The binder covered a largely basic surface of the target, a DUF4468 domain-containing protein from Aureivirga. Across these strands and loops, a few hydrophobic side chains lay among many lysines and arginines. All structures and binding outcomes below were computed, and none was measured.

Target sequence: MKTVFTLLFSLVFFVSFGQNFNLNPKTKKYEQKGEIVFENVPKEKLFEIASKWIKNGYKDLRHEVKRRNSEAGIIKIKGNYRTDLLIKKGMIGHQVTFTISDNKISYFITDFEYFSTKSGRIKFESKKLPSKRKMIQEAKKNITQKLSSLKDNVLNN

Starting binder sequence: MSKTVKTREEALALADQIYAELTPKAKSKKAREDALLIYDAFQSGAEDLGDDSGEYEFDYSFDPDAQ

The 67-residue minibinder initially laid its second helix against target Met91, Phe115 and Val65, with its second strand alongside. Each mutant carried binder substitutions made on the incumbent, the best design up to that point.

## Mutant 1

With D34E, L37I and F42L, predicted association was on par with the starting design, which remained the incumbent. In the second helix, Glu34 kept the salt bridge to target Arg82, and Ile37 still packed on target Met91 and Phe115. Leu42 traded target His63 for Leu61. Preserving charge and hydrophobicity probably made these changes tolerable.

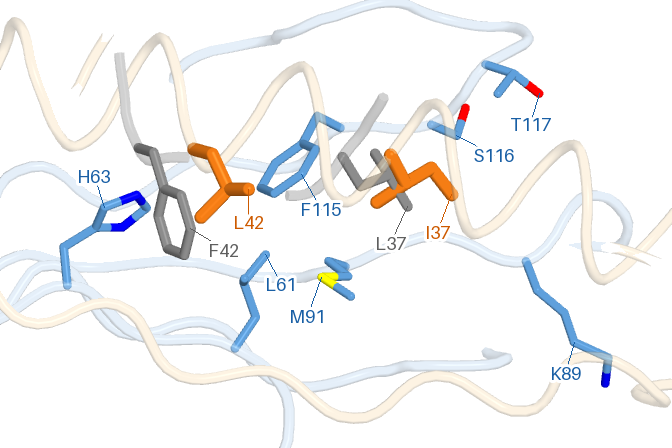
L37I and F42L near target Leu61, His63, Met91 and Phe115, with old side chains gray, new ones orange and target residues blue. Throughout, dashed lines are the polar contacts of just the one model drawn; the text counts only contacts that most of the models share.

## Mutant 2

For S44E, L49I, Y56E and E57H, predicted affinity decreased. No reliable pose emerged to explain it. Binder Leu49 and Tyr56 had both packed on target Val65, and binder Glu57 had paired with target Lys55, so packing or charge could have suffered.

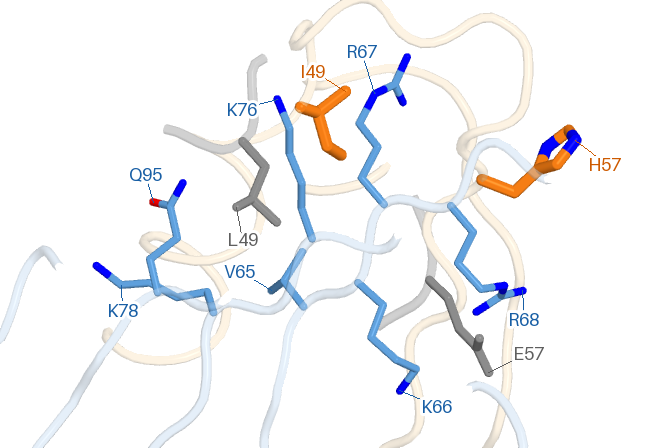
L49I and E57H, overlaid on the earlier pose, near target Val65, Arg68 and Lys76.

## Mutant 3

S53P and Y56F did not appreciably alter modelled association and were not kept. Loop residue 53 still only grazed the target. In the strand, Phe56 retained target Val65 and added Arg67, suggesting that the tyrosine hydroxyl was dispensable. Binder Glu57 lost its bridge to target Lys55.

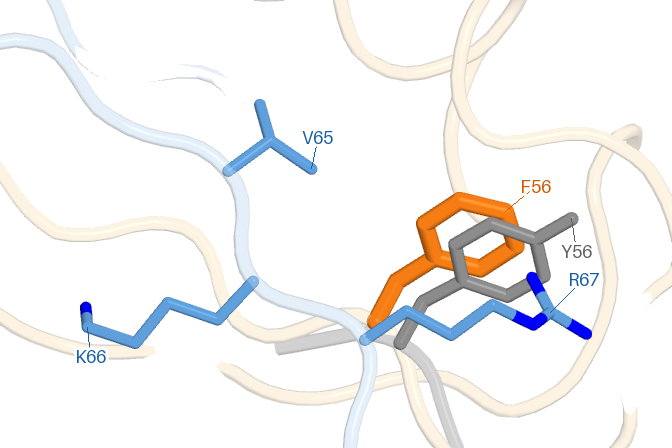
Y56F beside target Val65, Lys66 and Arg67.

## Mutant 4

The K6Y, F42Y and S44Q mutant was predicted to be a far worse binder, and its placement was uncertain. Binder Lys6 had made no lasting contact, Phe42 had rested on target His63, and Ser44 had skimmed target Lys78 and Arg121. Larger polar groups may have fitted poorly along the helix.

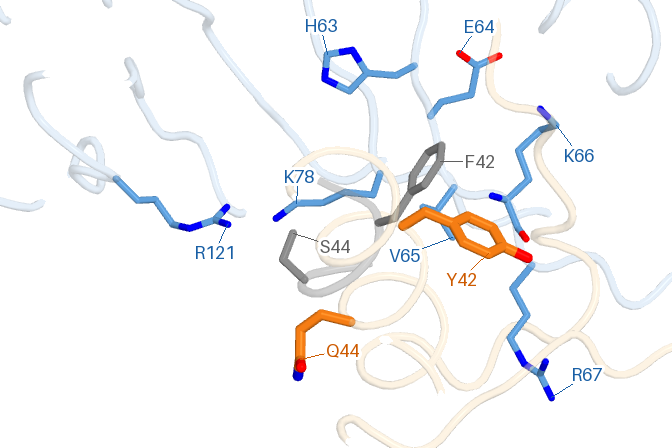
S44Q and F42Y, overlaid on the earlier pose, near target His63, Lys78 and Arg121.

## Mutant 5

With L36V, S44A, D51N and E57A present, the binder's hold was expected to loosen. The complex could not be modelled reliably. The substitutions shortened a side chain resting on target Thr117 and removed two acids facing a basic protein, including the partner of target Lys55. Either effect could have contributed.

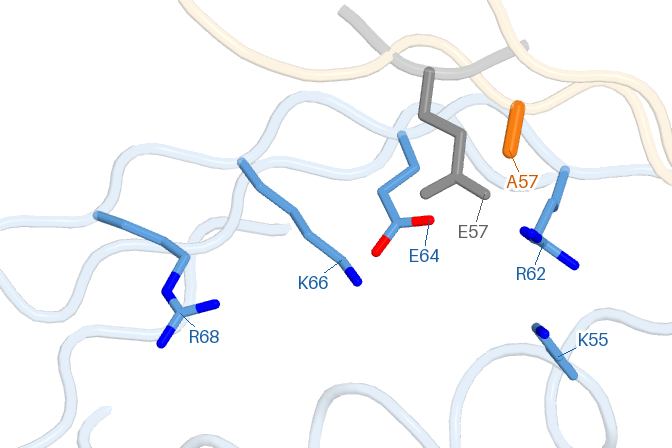
E57A near target Lys55, Arg62 and Lys66.

## Mutant 6

With D40M and S61D, association was favored in the prediction, and this mutant became the incumbent. In the helix, Asp40 had formed a salt bridge with target Arg121. Met40 instead packed on target Phe115, Ser116 and Gly120, a patch plausibly suited to a flexible nonpolar chain, while binder Asp48 took over Arg121. Loop residue 61, formerly marginal, gained a backbone-to-backbone hydrogen bond with target Arg62. The two contributions could not be separated.

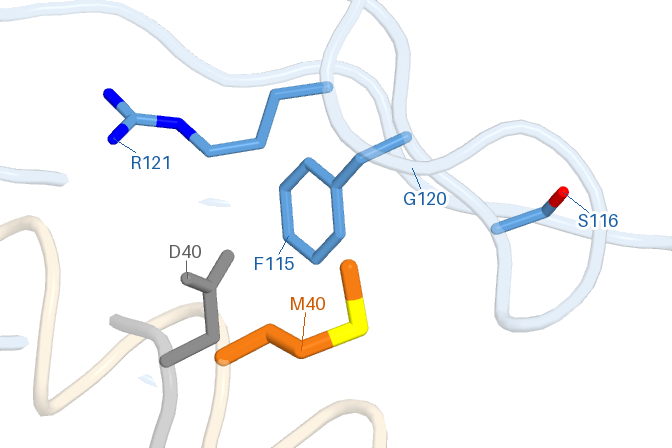
D40M near target Phe115, Ser116, Gly120 and Arg121.

## Mutant 7

For L37Q, D48E and D59E, computed affinity fell below the incumbent's. Gln37 hydrogen-bonded to the backbone of target Lys89 but gave up Phe115, Ser116 and Thr117, probably a poor exchange. Glu48 switched from target Arg121 to Lys78 and approached the like-charged Glu113. Glu59 shifted its backbone pairing from target Glu64 to His63, and binder Asp61 lost its backbone bond.

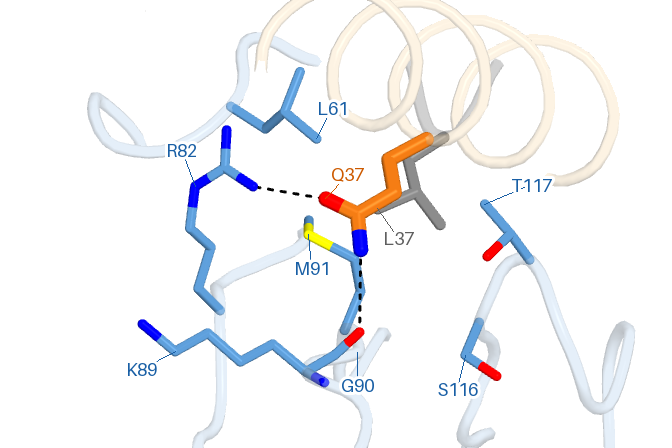
L37Q near target Lys89, Met91, Ser116 and Thr117.

## Mutant 8

A41N, D48I, Y56W and F58R left predicted association essentially unchanged and were set aside. Asn41 added hydrogen bonds to target Lys78 and Asn80, and Trp56 packed on target Val65 and Lys66. Ile48 replaced a salt bridge with packing on target Lys78 and Asp111, while Arg58 abandoned target Val65. Gains and losses may have cancelled.

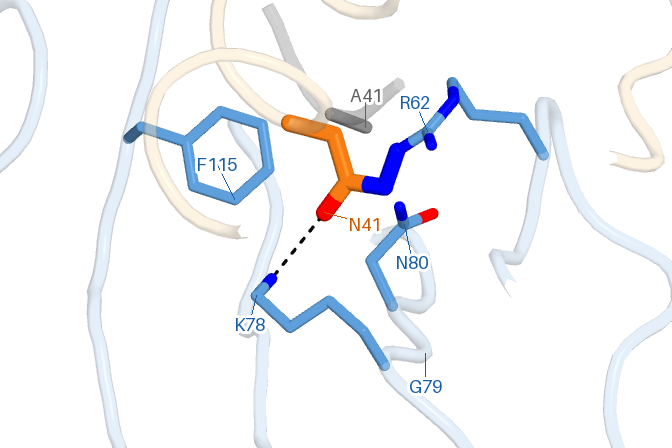
A41N near target Lys78, Asn80 and Phe115.

## Mutant 9

The I38S, L49K, Y56D and Y60H mutant was a much poorer binder in the model, with no dependable pose. Binder Ile38 had packed on target His63, Tyr56 on target Arg67, and Leu49 on a patch including target Val65, Lys76 and Lys78. Losing that packing and placing a lysine among lysines were plausible costs.

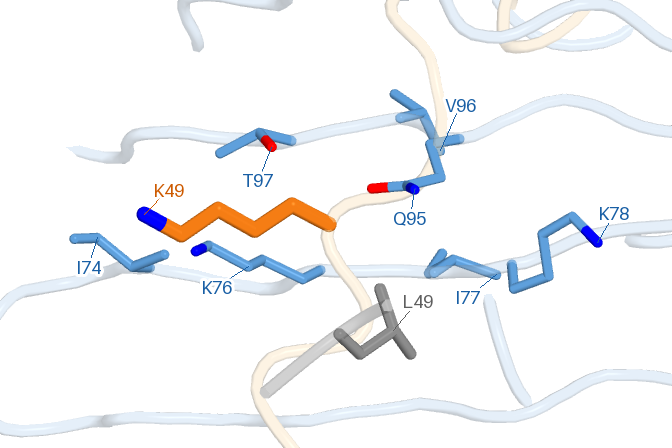
L49K, overlaid on the earlier pose, near target Lys76, Lys78 and Gln95.

## Mutant 10

With F42L, D52E and Y56F, the predicted hold tightened, giving a new incumbent. Loop residue Asp52 had only brushed target Arg67. The longer Glu52 packed against it, made a backbone hydrogen bond and formed a salt bridge with target Lys76. Phe56 added target Val65, whereas Leu42 surrendered most of phenylalanine's packing. F42L and Y56F had each appeared in neutral mutants, which pointed to D52E without isolating it.

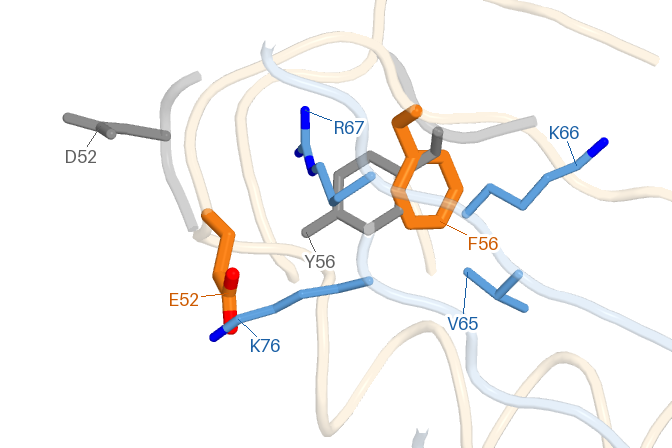
D52E and Y56F near target Val65, Arg67 and Lys76.

## Mutant 11

With A41T, L42I, D48K and F62Y, modelled association was disfavored. Thr41 exchanged target Phe115 for Asn80, and Lys48 paired with target Glu113 instead of Lys78. Binder positions 42 and 62 stayed peripheral. Lost packing or added positive charge on this basic face may have outweighed the new bridge.

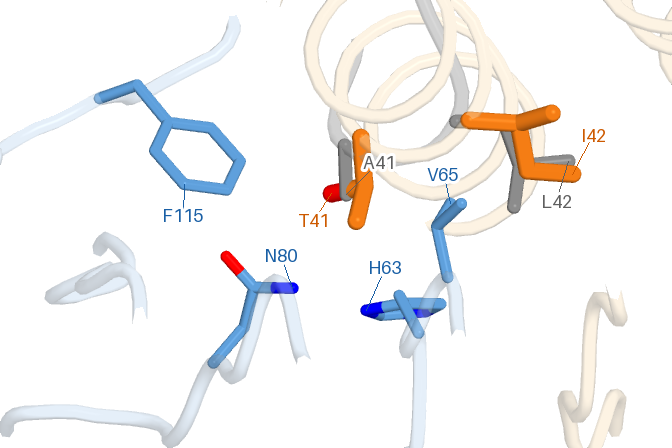
A41T and L42I near target His63, Val65, Asn80 and Phe115.

## Mutant 12

For A46V and F58L, predicted affinity matched the incumbent's, and neither was retained. Val46 brought the helix into a new contact with target Val65, which Leu58 covered as phenylalanine had. Binder Met40 lost target Gly120. The extra nonpolar contact apparently added little overall.

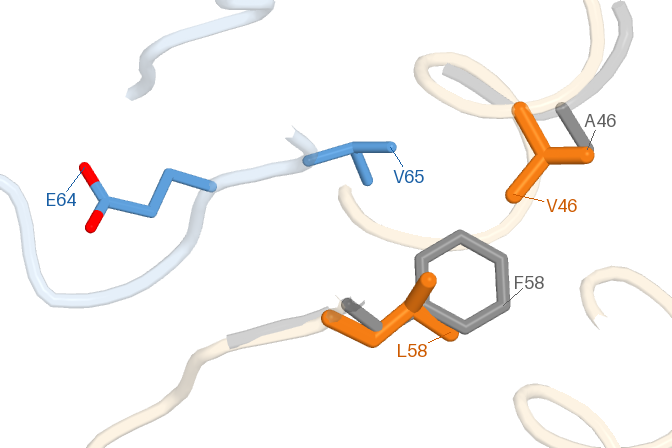
F58L and A46V beside target Glu64 and Val65.

## Mutant 13

E33Q, L49I, F56A and E57Y weakened the computed association. Gln33 and Tyr57 lost salt bridges to target Lys88 and Arg68, respectively, although the tyrosine still hydrogen-bonded to Arg68 and packed on it. Ile49 and Ala56 both left target Val65, suggesting that side-chain shape and size mattered there.

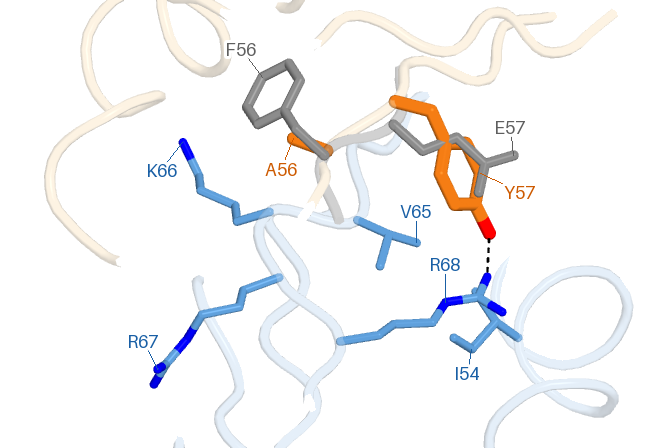
E57Y and F56A near target Val65, Arg67 and Arg68.

## Mutant 14

The A41N and F58K mutant was predicted to bind far less well. Asn41 hydrogen-bonded to target Asn80 and kept Phe115, but Lys58 left target Val65, and binder Leu49 and Glu52 both lost target Lys76. Similar substitutions had been tolerated in mutant 8, so the damage probably depended on the surrounding residues.

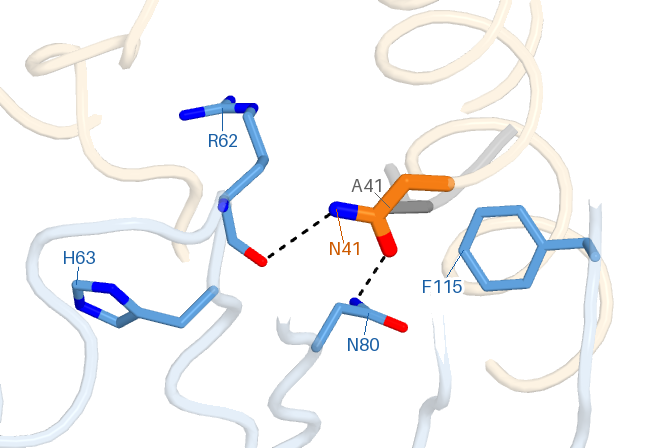
A41N near target His63, Asn80 and Phe115.

## Mutant 15

With K25L, I38V, A46V and S53P, the hold was expected to tighten, and all four were carried forward. Val46 gained a backbone hydrogen bond to target Glu64, and binder Asp48 gained a hydrogen bond to target Gln95. Val38 withdrew from target His63, Pro53 remained marginal, and Leu25, in the first helix, made no lasting contact. The binder may have settled differently, but the contacts did not identify a cause.

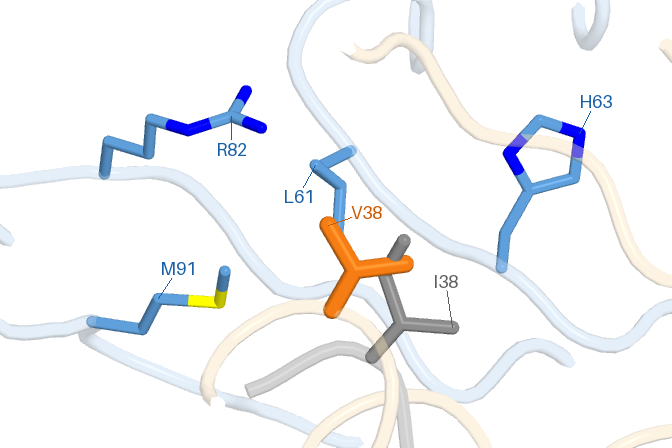
I38V near target His63, Arg82 and Met91.

## Mutant 16

With D34Q, V38I, M40F and D61S, predicted association was less favorable than the incumbent's. Gln34 lost the bridge to target Arg82, and Ser61 gave up aspartate's bridge to target Arg62 and its hydrogen bonds to both arginines. Phe40 kept target Phe115 but lost Thr117, while Ile38 made no stable contact. Removing both acids seemed the likeliest cost.

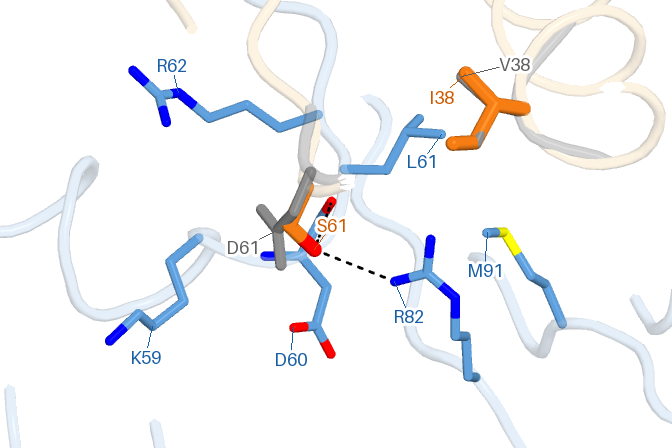
D61S and V38I near target Arg62, Arg82 and Met91.

## Mutant 17

For L42A, G45R, E52V and E55K, modelled affinity dropped sharply, and no trustworthy pose remained. Binder Glu52 had engaged target Lys66 and Lys76, while the other three positions had only grazed the target. Removing two acids and adding two bases probably created repulsion.

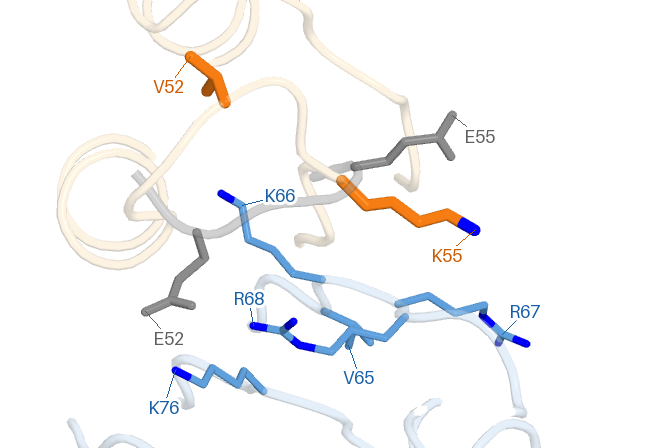
E52V and E55K, overlaid on the earlier pose, near target Lys66, Arg67 and Lys76.

## Mutant 18

L37S, D48Q, L49K and E55D greatly weakened predicted association and left the pose unresolved. Binder Leu37 had covered target Met91 and Phe115, Asp48 had bridged target Lys78 and Arg121, and Leu49 had packed on target Lys66, Ile77 and Lys78. Disturbing all three probably cost more than shortening the peripheral Glu55.

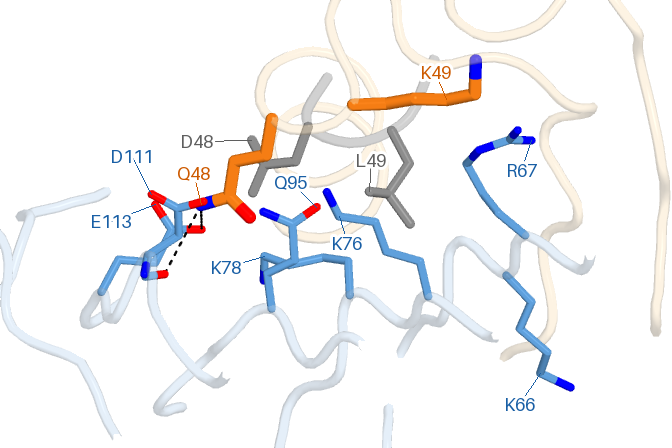
D48Q and L49K near target Lys66, Lys78 and Gln95.

## The resulting design

Mutant 15 was the best overall, with a confidently modelled interface and far better predicted binding than the start. It carried K25L, I38V, D40M, F42L, A46V, D52E, S53P, Y56F and S61D.

Final binder sequence: MSKTVKTREEALALADQIYAELTPLAKSKKAREDALLVYMALQSGVEDLGDEPGEFEFDYDFDPDAQ

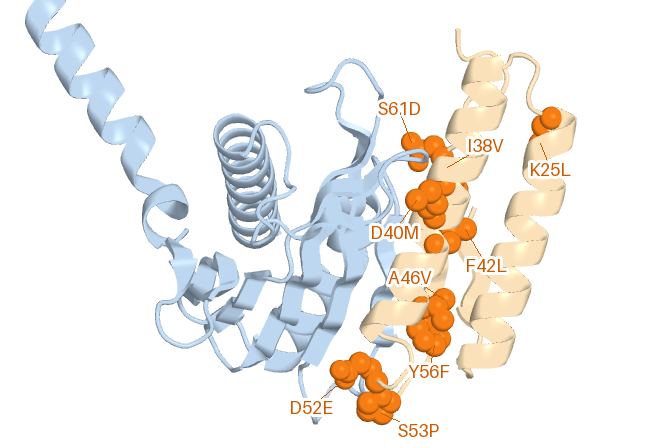
The final complex, with the target pale blue, the binder pale orange and side chains differing from the start shown as orange spheres.

## What the target wanted

The predictions favored nonpolar packing bordered by acids, although every mutant combined substitutions and individual preferences remained inferences. Binder Leu37, Met40 and Ala41 covered the patch around target Met91 and Phe115. Isoleucine was tolerated at 37, whereas polar replacements appeared only in poorer binders. Binder Leu49 and an aromatic residue at 56 packed against the target's strands. Every mutant replacing Leu49, even with isoleucine, or putting an acid or alanine at 56 fared worse.

Around this packing, binder Asp34 paired with target Arg82, Glu52 with Lys76, and Asp61 with Arg62. Binder Asp48 bridged target Lys78 and Arg121, though one mutant tolerated isoleucine there. The predictions argued against stripping away these acids together, adding positive charge along the interface, or replacing the small binder residues Ser44 and Gly45 with bulky ones.